# Editing a minibinder against a bacterial DUF1330 domain-containing protein

Target sequence: MATRMYNGRAGVAWRRGRERIGMAGYMLIDTDIFDQDVFAEFAVKIVEVMEAHGGRFLVRGGTTEVMDGDWVPHRIVIMEFESFEVARGFVNSPEYAALQDLRERCMHARTMIVDGV

Starting binder sequence: NFFNDNFPDFTIAVMQEYMLRKMRRERKAAGGGGKPTPEEEALEKALQERLAQMSPEDQERYRKVVAKL

The predicted pose of the binder on its target:
Amino acid sequence: MATRMYNGRAGVAWRRGRERIGMAGYMLIDTDIFDQDVFAEFAVKIVEVMEAHGGRFLVRGGTTEVMDGDWVPHRIVIMEFESFEVARGFVNSPEYAALQDLRERCMHARTMIVDGV
Amino acid sequence: NFFNDNFPDFTIAVMQEYMLRKMRRERKAAGGGGKPTPEEEALEKALQERLAQMSPEDQERYRKVVAKL
């Protein structure tokens, strides 16, 4: 999928069922929550920041079942953005950075952004 | 969906309260006046039902967290 090329043709980024067709960008997060009260505060505040960047949750702590491999996920979150660049902008935004103290006081997280198809 | 069941009950209640506050602010900013929308009324009802079913310990946790919002 990373080898697929759409750069020279449509130029239309994918959106949540409305105006665009193209490659979305995703943020994948594996969170190990150790303070549920602080997490409750983070969980509501992150929504405004994500939505301000056009994001939406596709997965937000749903049941996981490990089918293969030696990894041990905890709570999985997947956010969708209209492009990889928008996802990168969200992760590097001042608004996201402003929530770092809350995140660090309630969770250990492994985070990545990934280009979609 | 913002309010999936993949959280503890008190966390979902916090999220519901936060969303109610957001909806009220957005309605007022849009000039809609003081009358709740059907979505606000449904969420308020859902929150009250959830609070009524929570343990006293979880209700106290809820109160402490929403006070910080």
């Amino acid at each position: 999928m990373a080898t697929r090329m759409y750069n020279g043709r449509a130029g239309v980024a994918w959106r949540r069922g409305r105006e665009r067709i193209g490659m979305a960008g995703y943020m994948l997060i594996d969170t190990d929550i150790f303070d549920q009260d602080v997490f409750a505060e983070f969980a509501v505040k992150i929504v405004e920041v994500m939505e301000a960047h056009g994001g939406r949750f596709l997965v937000r702590g749903g049941t996981t079942e490990v089918m293969d491999g030696d990894w041990v996920p905890h709570r999985i979150v997947i956010m969708e953005f209209e492009s990889f660049e928008v996802a990168r902008g969200f992760v590097n935004s001042p608004e996201y950075a402003a929530l770092q103290d809350l995140r660090e006081r309630c969770m250990h997280a492994r985070t990545m952004i990934v280009d979609g198809v | 969906n913002f309010f999936n069941d993949n959280f503890p009950d008190f966390t979902i209640a916090v999220m519901q309260e936060y969303m109610l506050r957001k909806m009220r602010r957005e309605r007022k900013a849009a000039g809609g006046g003081g009358k709740p929308t059907p979505e606000e009324e449904a969420l308020e009802k859902a929150l009250q039902e959830r609070l009524a079913q929570m343990s006293p310990e979880d209700q106290e946790r809820y109160r402490k967290v929403v006070a910080k919002l």

All structures and outcomes here come from computation, and none has been measured.

## Helix 1 and the binder's two ends

In the starting binder, F2 in the N-terminal loop rests against target V47, and V14 in helix 1 against target A40. What does F2V/V14F do?

Computed binding goes down sharply, and the mutant cannot be placed reliably on the target. A ring at position 14 may crowd the target helix, but the smaller side chain at position 2 could also be responsible.

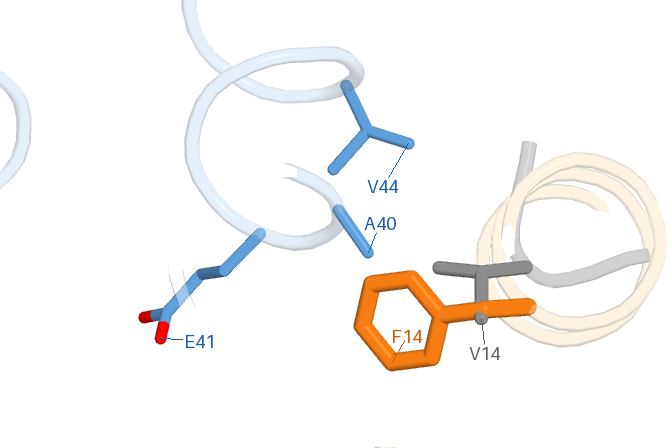
V14F beside target A40, E41 and V44, with the old side chain gray, the new one orange and target residues blue. Each close-up shows one of several predicted models, with close polar atoms joined by dashes; only those that persist from model to model count as bonds in the text.

Binder N4 grazes target R60, K22 in helix 1 forms a salt bridge with target E51, and the terminal L69 lies on target V44. How does N4Y/K22H/L69S fare?

Computed binding goes far down, leaving no trustworthy model of the complex. Mostly neutral histidine is probably a poor partner for glutamate, and serine offers little of leucine's nonpolar surface.

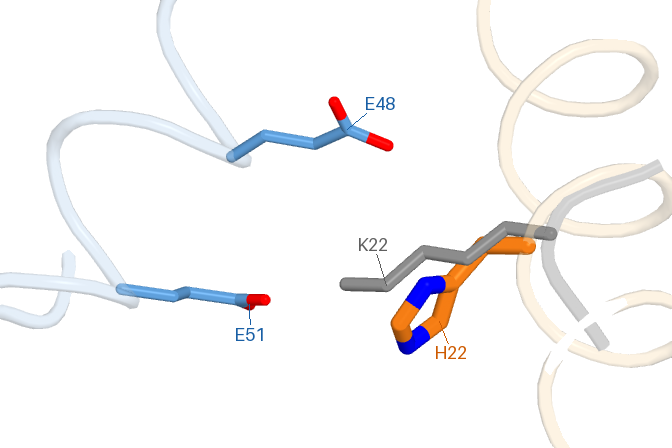
K22H near target E48 and E51, with the mutant overlaid on the earlier design's pose.

The binder's loop residue F7 sits against target F39, R60 and R75, while M15 meets target V44 and K68 meets target E41. What follows from F7Y/M15I/K68D?

Computed binding goes down, so the starting sequence remains the working design. The mutant's placement is uncertain. Aspartate may be repelled by target E41, though the added hydroxyl and the branched isoleucine could also matter.

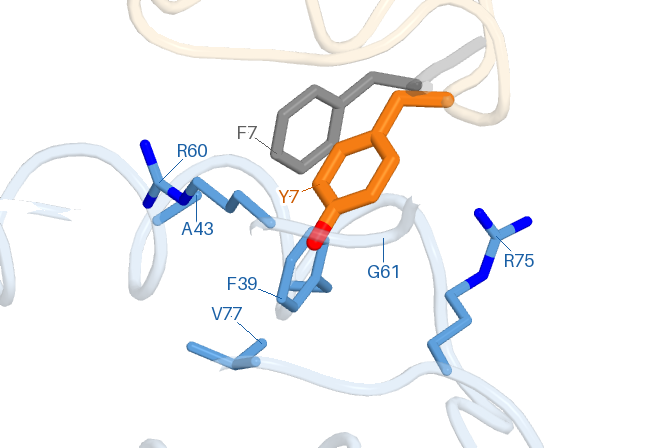
F7Y among target F39, A43, R60, G61, R75 and V77.

## Around target F39 and A40

T11 in binder helix 1 touches target A40, and V65 in helix 3 touches target D37, A40 and E41. Which way does T11V/V65I move the prediction?

Computed binding goes up, and both edits enter the working design. V11 reaches target F39 as well as A40, and I65 keeps the old partners, although binder N6 loses its hydrogen bond to the backbone of target R60. Replacing threonine's hydroxyl with a methyl plausibly suits this nonpolar patch, but neither edit is tested alone.

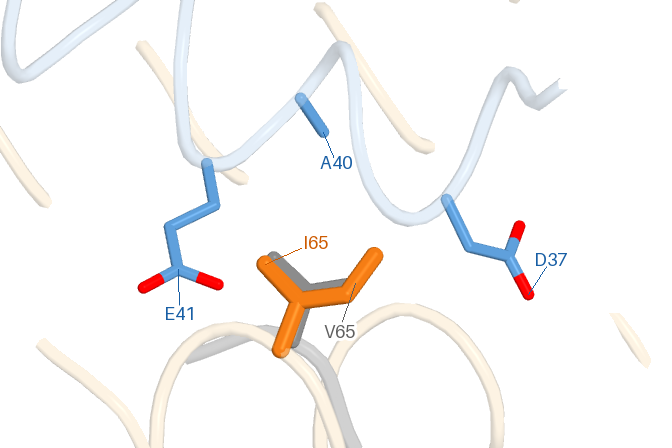
V65I beside target D37, A40 and E41.

Binder F7 still lies against target F39, R60 and R75, and R61 in helix 3 makes a salt bridge with target D37. What happens with F7P/R61L?

Computed binding goes down steeply, and no dependable arrangement emerges. Proline restricts the loop's backbone and leucine cannot pair with a charge, so either could be the cause.

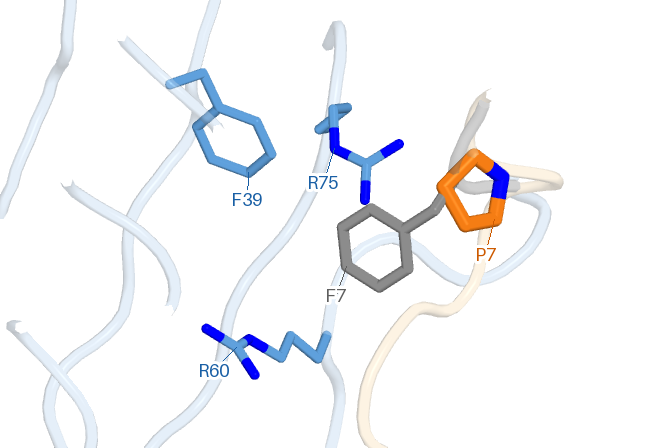
F7P near target F39, R60 and R75, with the mutant overlaid on the earlier design's pose.

Binder V14 rests on target A40. What does one extra carbon, V14I, do there?

It sends computed binding down. I14 only brushes target A40 and V44, and binder K68 loses contact with target E41. The larger side chain may keep the helices from settling closely together.

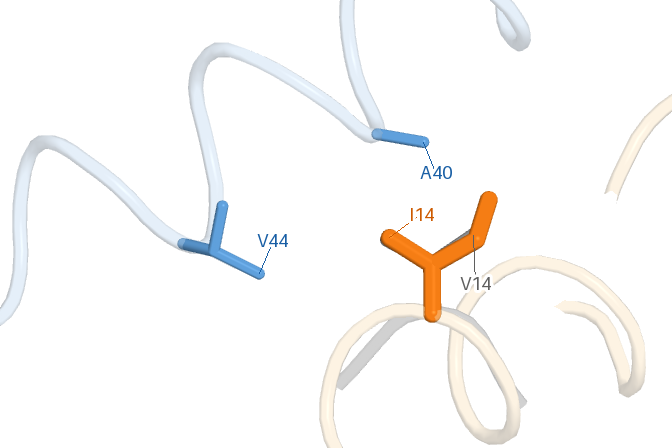
V14I beside target A40 and V44.

In the working design, F2 only skims target R60, while F10 in helix 1 lies across target Q36 and D37. What is the effect of F2Y/F10L?

Computed binding goes down. Y2 does gain contact with target V47, M50, E51 and F57, and hydrogen bonds to target E51 and, through its own backbone, to target R60. However, L10 leaves target Q36 and scarcely reaches D37, a loss that seems to outweigh those gains.

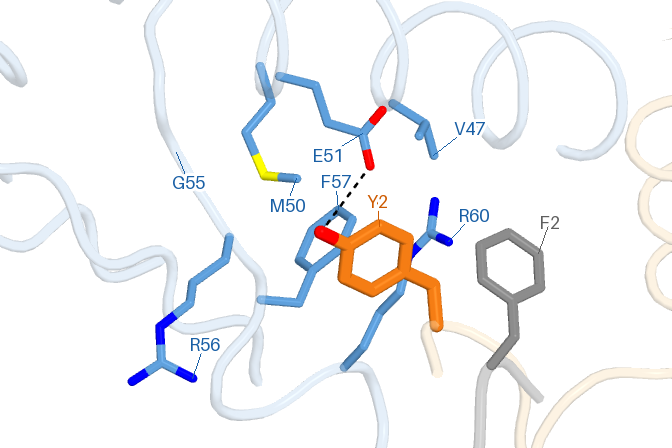
F2Y with target V47, M50, E51, F57, R60 and their neighbors.

Binder V11 sits against target F39 and A40. How does the site respond to V11R?

Computed binding goes down a long way, and the binder's position becomes uncertain. A long, charged side chain probably cannot fit or stay hydrated in a spot that accommodates threonine or valine.

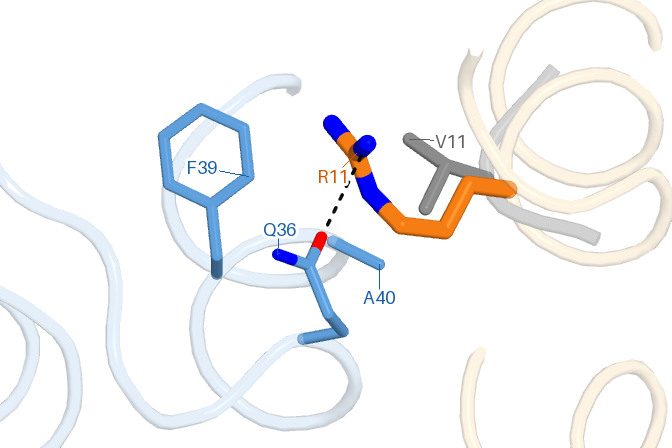
V11R beside target Q36, F39 and A40.

## The N-terminal loop and the start of helix 1

The ring of binder F7 contacts target F39, R60 and R75. What comes of exchanging it for an aliphatic side chain, F7L?

Computed binding goes up, and L7 joins the working design. It keeps target F39 and R75 but gives up R60. Binder D5 gains a salt bridge with target R75 and V11 reaches target Q36, while binder I65 and K68 lose their packing against target E41. The smaller, still hydrophobic leucine may let the loop settle more favorably.

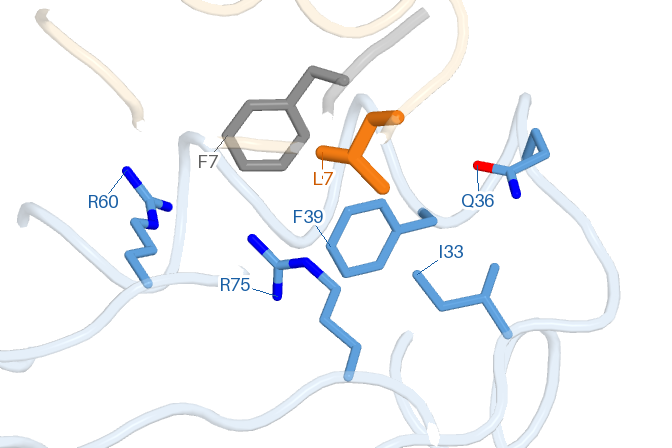
F7L among target I33, Q36, F39, R60 and R75.

Binder N4 lightly touches target R60, G61 and G62. Does N4F change the prediction?

Yes, computed binding goes down. F4 finds no lasting partner, and the salt bridge from binder D5 to target R75 disappears. The ring apparently disturbs the loop and offers nothing in return.

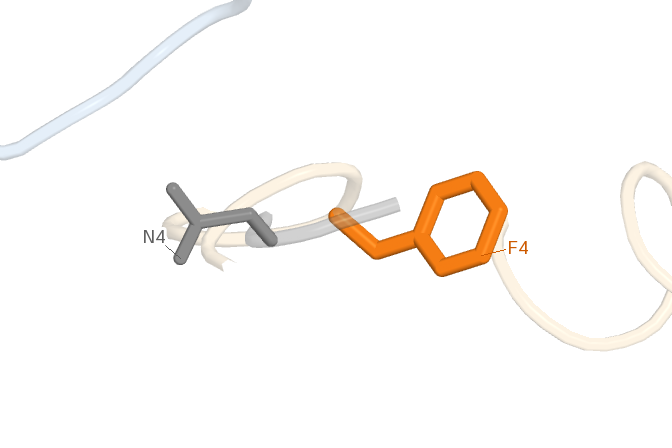
N4F with the old binder overlaid on the new pose and no target residue near enough to draw.

Binder F10 covers target Q36 and D37. What does F10L do on its own?

Computed binding goes down sharply. L10 only grazes target D37, and a contact gained between binder M15 and target V44 does not compensate. The broad ring likely spans a surface that leucine cannot.

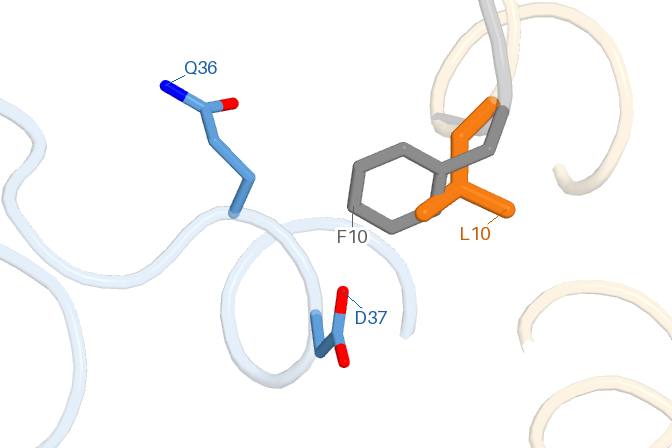
F10L beside target Q36 and D37.

## The helices and the edges of the interface

Binder M19 and K28 in helix 1 and Y62 in helix 3 make no consistent contact with the target. What should be expected of M19E/K28E/Y62R?

Computed binding goes up, and all three edits pass into the working design. None of the new side chains holds a target contact either. Binder L69 gains target E41 and K45, but Y18 loses target V47 and E48, including a hydrogen bond, and binder E26 approaches the like-charged target E51. These mixed changes do not explain the gain.

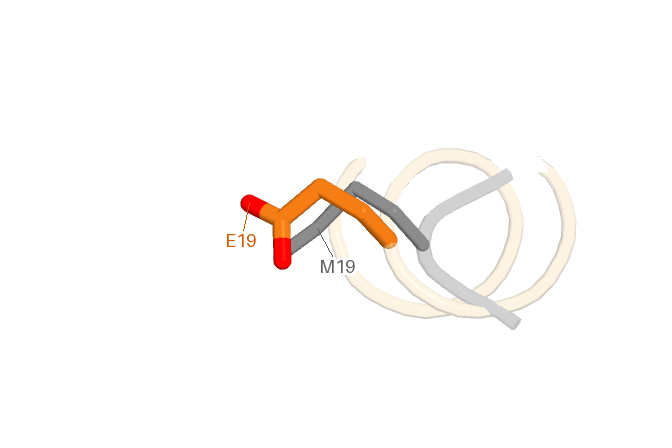
M19E, with no target residue close enough to show.

Binder Y18 now leans on target V44, and R61 pairs with target D37. Where does Y18N/R61H lead?

Computed binding goes down. N18 still touches target V44, H61 makes a hydrogen bond to target D37 in place of the salt bridge, and binder L69 loses target E41. Lost charge pairing is a plausible reason, though the smaller residue at position 18 may contribute.

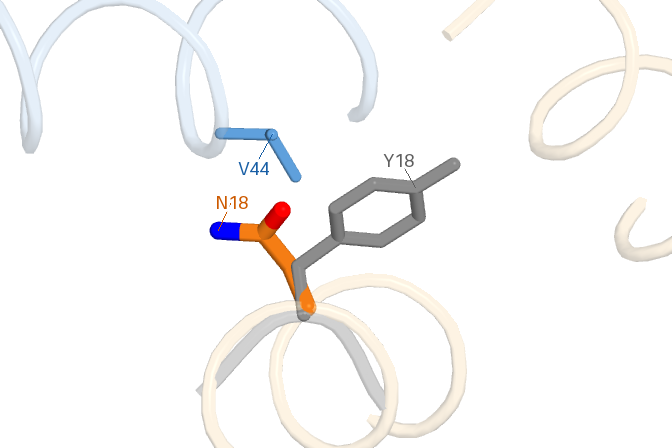
Y18N beside target V44.

Binder L7 meets target F39 and R75, while L69 lies against target E41, V44 and K45. How does L7V/L69E compare?

Computed binding goes far down. V7 retains only target F39 and E69 has no stable partner, although binder N6 gains hydrogen bonds to the target backbone at G61 and H74. Valine may be too short, and glutamate seems ill suited to replace leucine's nonpolar packing.

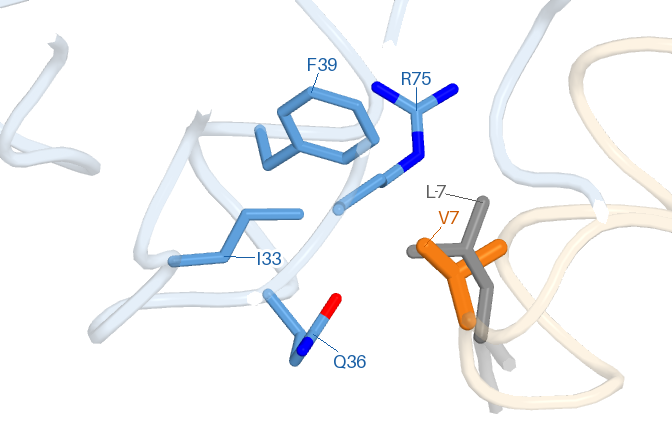
L7V among target I33, Q36, F39 and R75.

Binder N6 brushes target G61, F10 covers target Q36 and D37, and L69 contacts target E41, V44 and K45. What about N6D/F10V/L69P?

Computed binding goes down heavily, with no reliable structure to inspect. The result of F10L alone makes the missing ring a likely contributor, but the other edits may add to the loss.

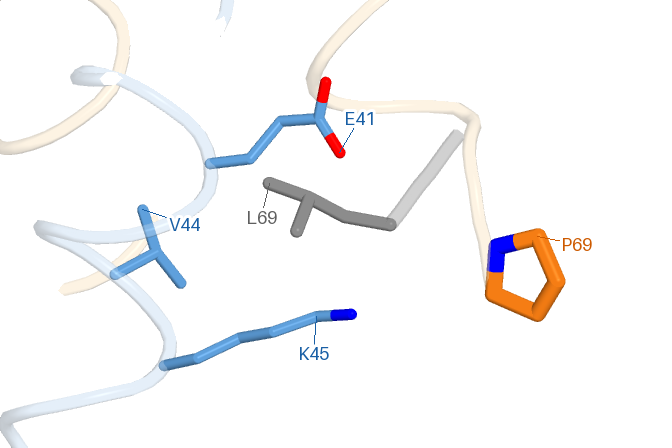
L69P near target E41, V44 and K45, with the mutant overlaid on the earlier design's pose.

A46 in binder helix 2 has no regular partner on the target. Does the added charge of A46E matter?

Computed binding stays about level, and the edit is not kept. E46 does not engage the target either, which probably explains the indifference.

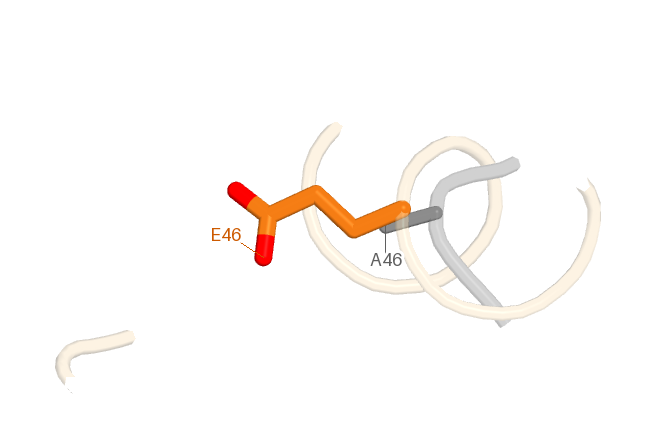
A46E, with no target residue within drawing range.

Binder N4 skims target G61, G62 and T63, E19 has no lasting contact, and K68 lies against target E41 and forms a salt bridge with it. What results from N4F/E19Q/K68R?

Computed binding goes down. R68 keeps the salt bridge, Q19 remains unengaged, and F4 just reaches target R60 and G61. Binder N6 gains a hydrogen bond to the backbone of target G61, but D5 loses target G61 and R75, and L69 loses target K45. The D5 salt bridge also breaks with N4F alone, suggesting a shared cause.

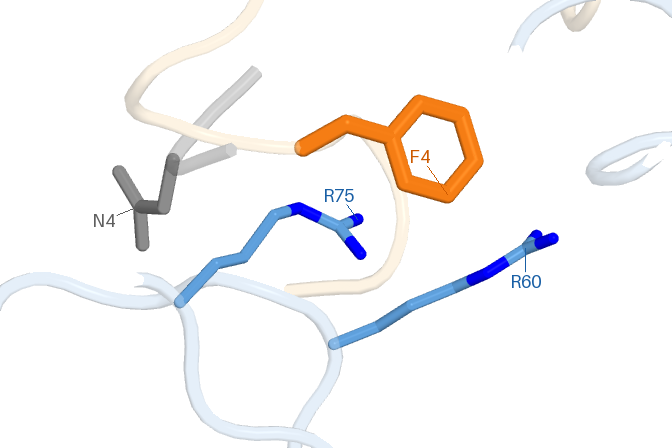
N4F near target R60 and R75, with the old binder overlaid on the new pose.

## The whole interface

The best design overall carries F7L/T11V/M19E/K28E/Y62R/V65I, and its computed binding is far above that of the start.

Its sequence: NFFNDNLPDFVIAVMQEYELRKMRREREAAGGGGKPTPEEEALEKALQERLAQMSPEDQERRRKIVAKL

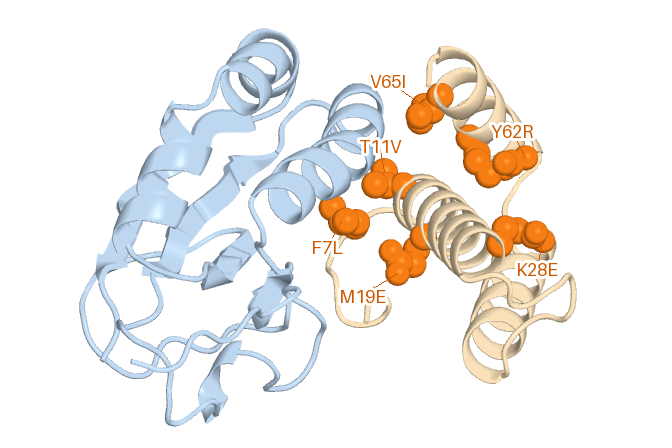
The final complex, with the target pale blue, the binder pale orange and the side chains that differ from the start as orange spheres.

The predictions favor a binder that lays nonpolar side chains along the target helix from Q36 to K45. Single edits give the clearest preferences: leucine over phenylalanine at binder position 7, against target F39 and R75; phenylalanine over leucine at 10, across target Q36 and D37; and compact valine over arginine at 11 and over isoleucine at 14. Binder M15, Y18, I65 and L69 extend the modelled surface, though their individual contributions are not isolated.

Around this patch, the favored design pairs opposite charges: binder D5 with target R75, and binder K22, R25, R61 and K68 with target E51, E48, D37 and E41, respectively.

The predictions argue against a long, charged residue at binder position 11, extra bulk at 14, loss of the ring at 10, and phenylalanine at 4. With less certainty, because those edits come in combinations, they also favor keeping the positive charges at 22, 61 and 68 and the leucine at 69.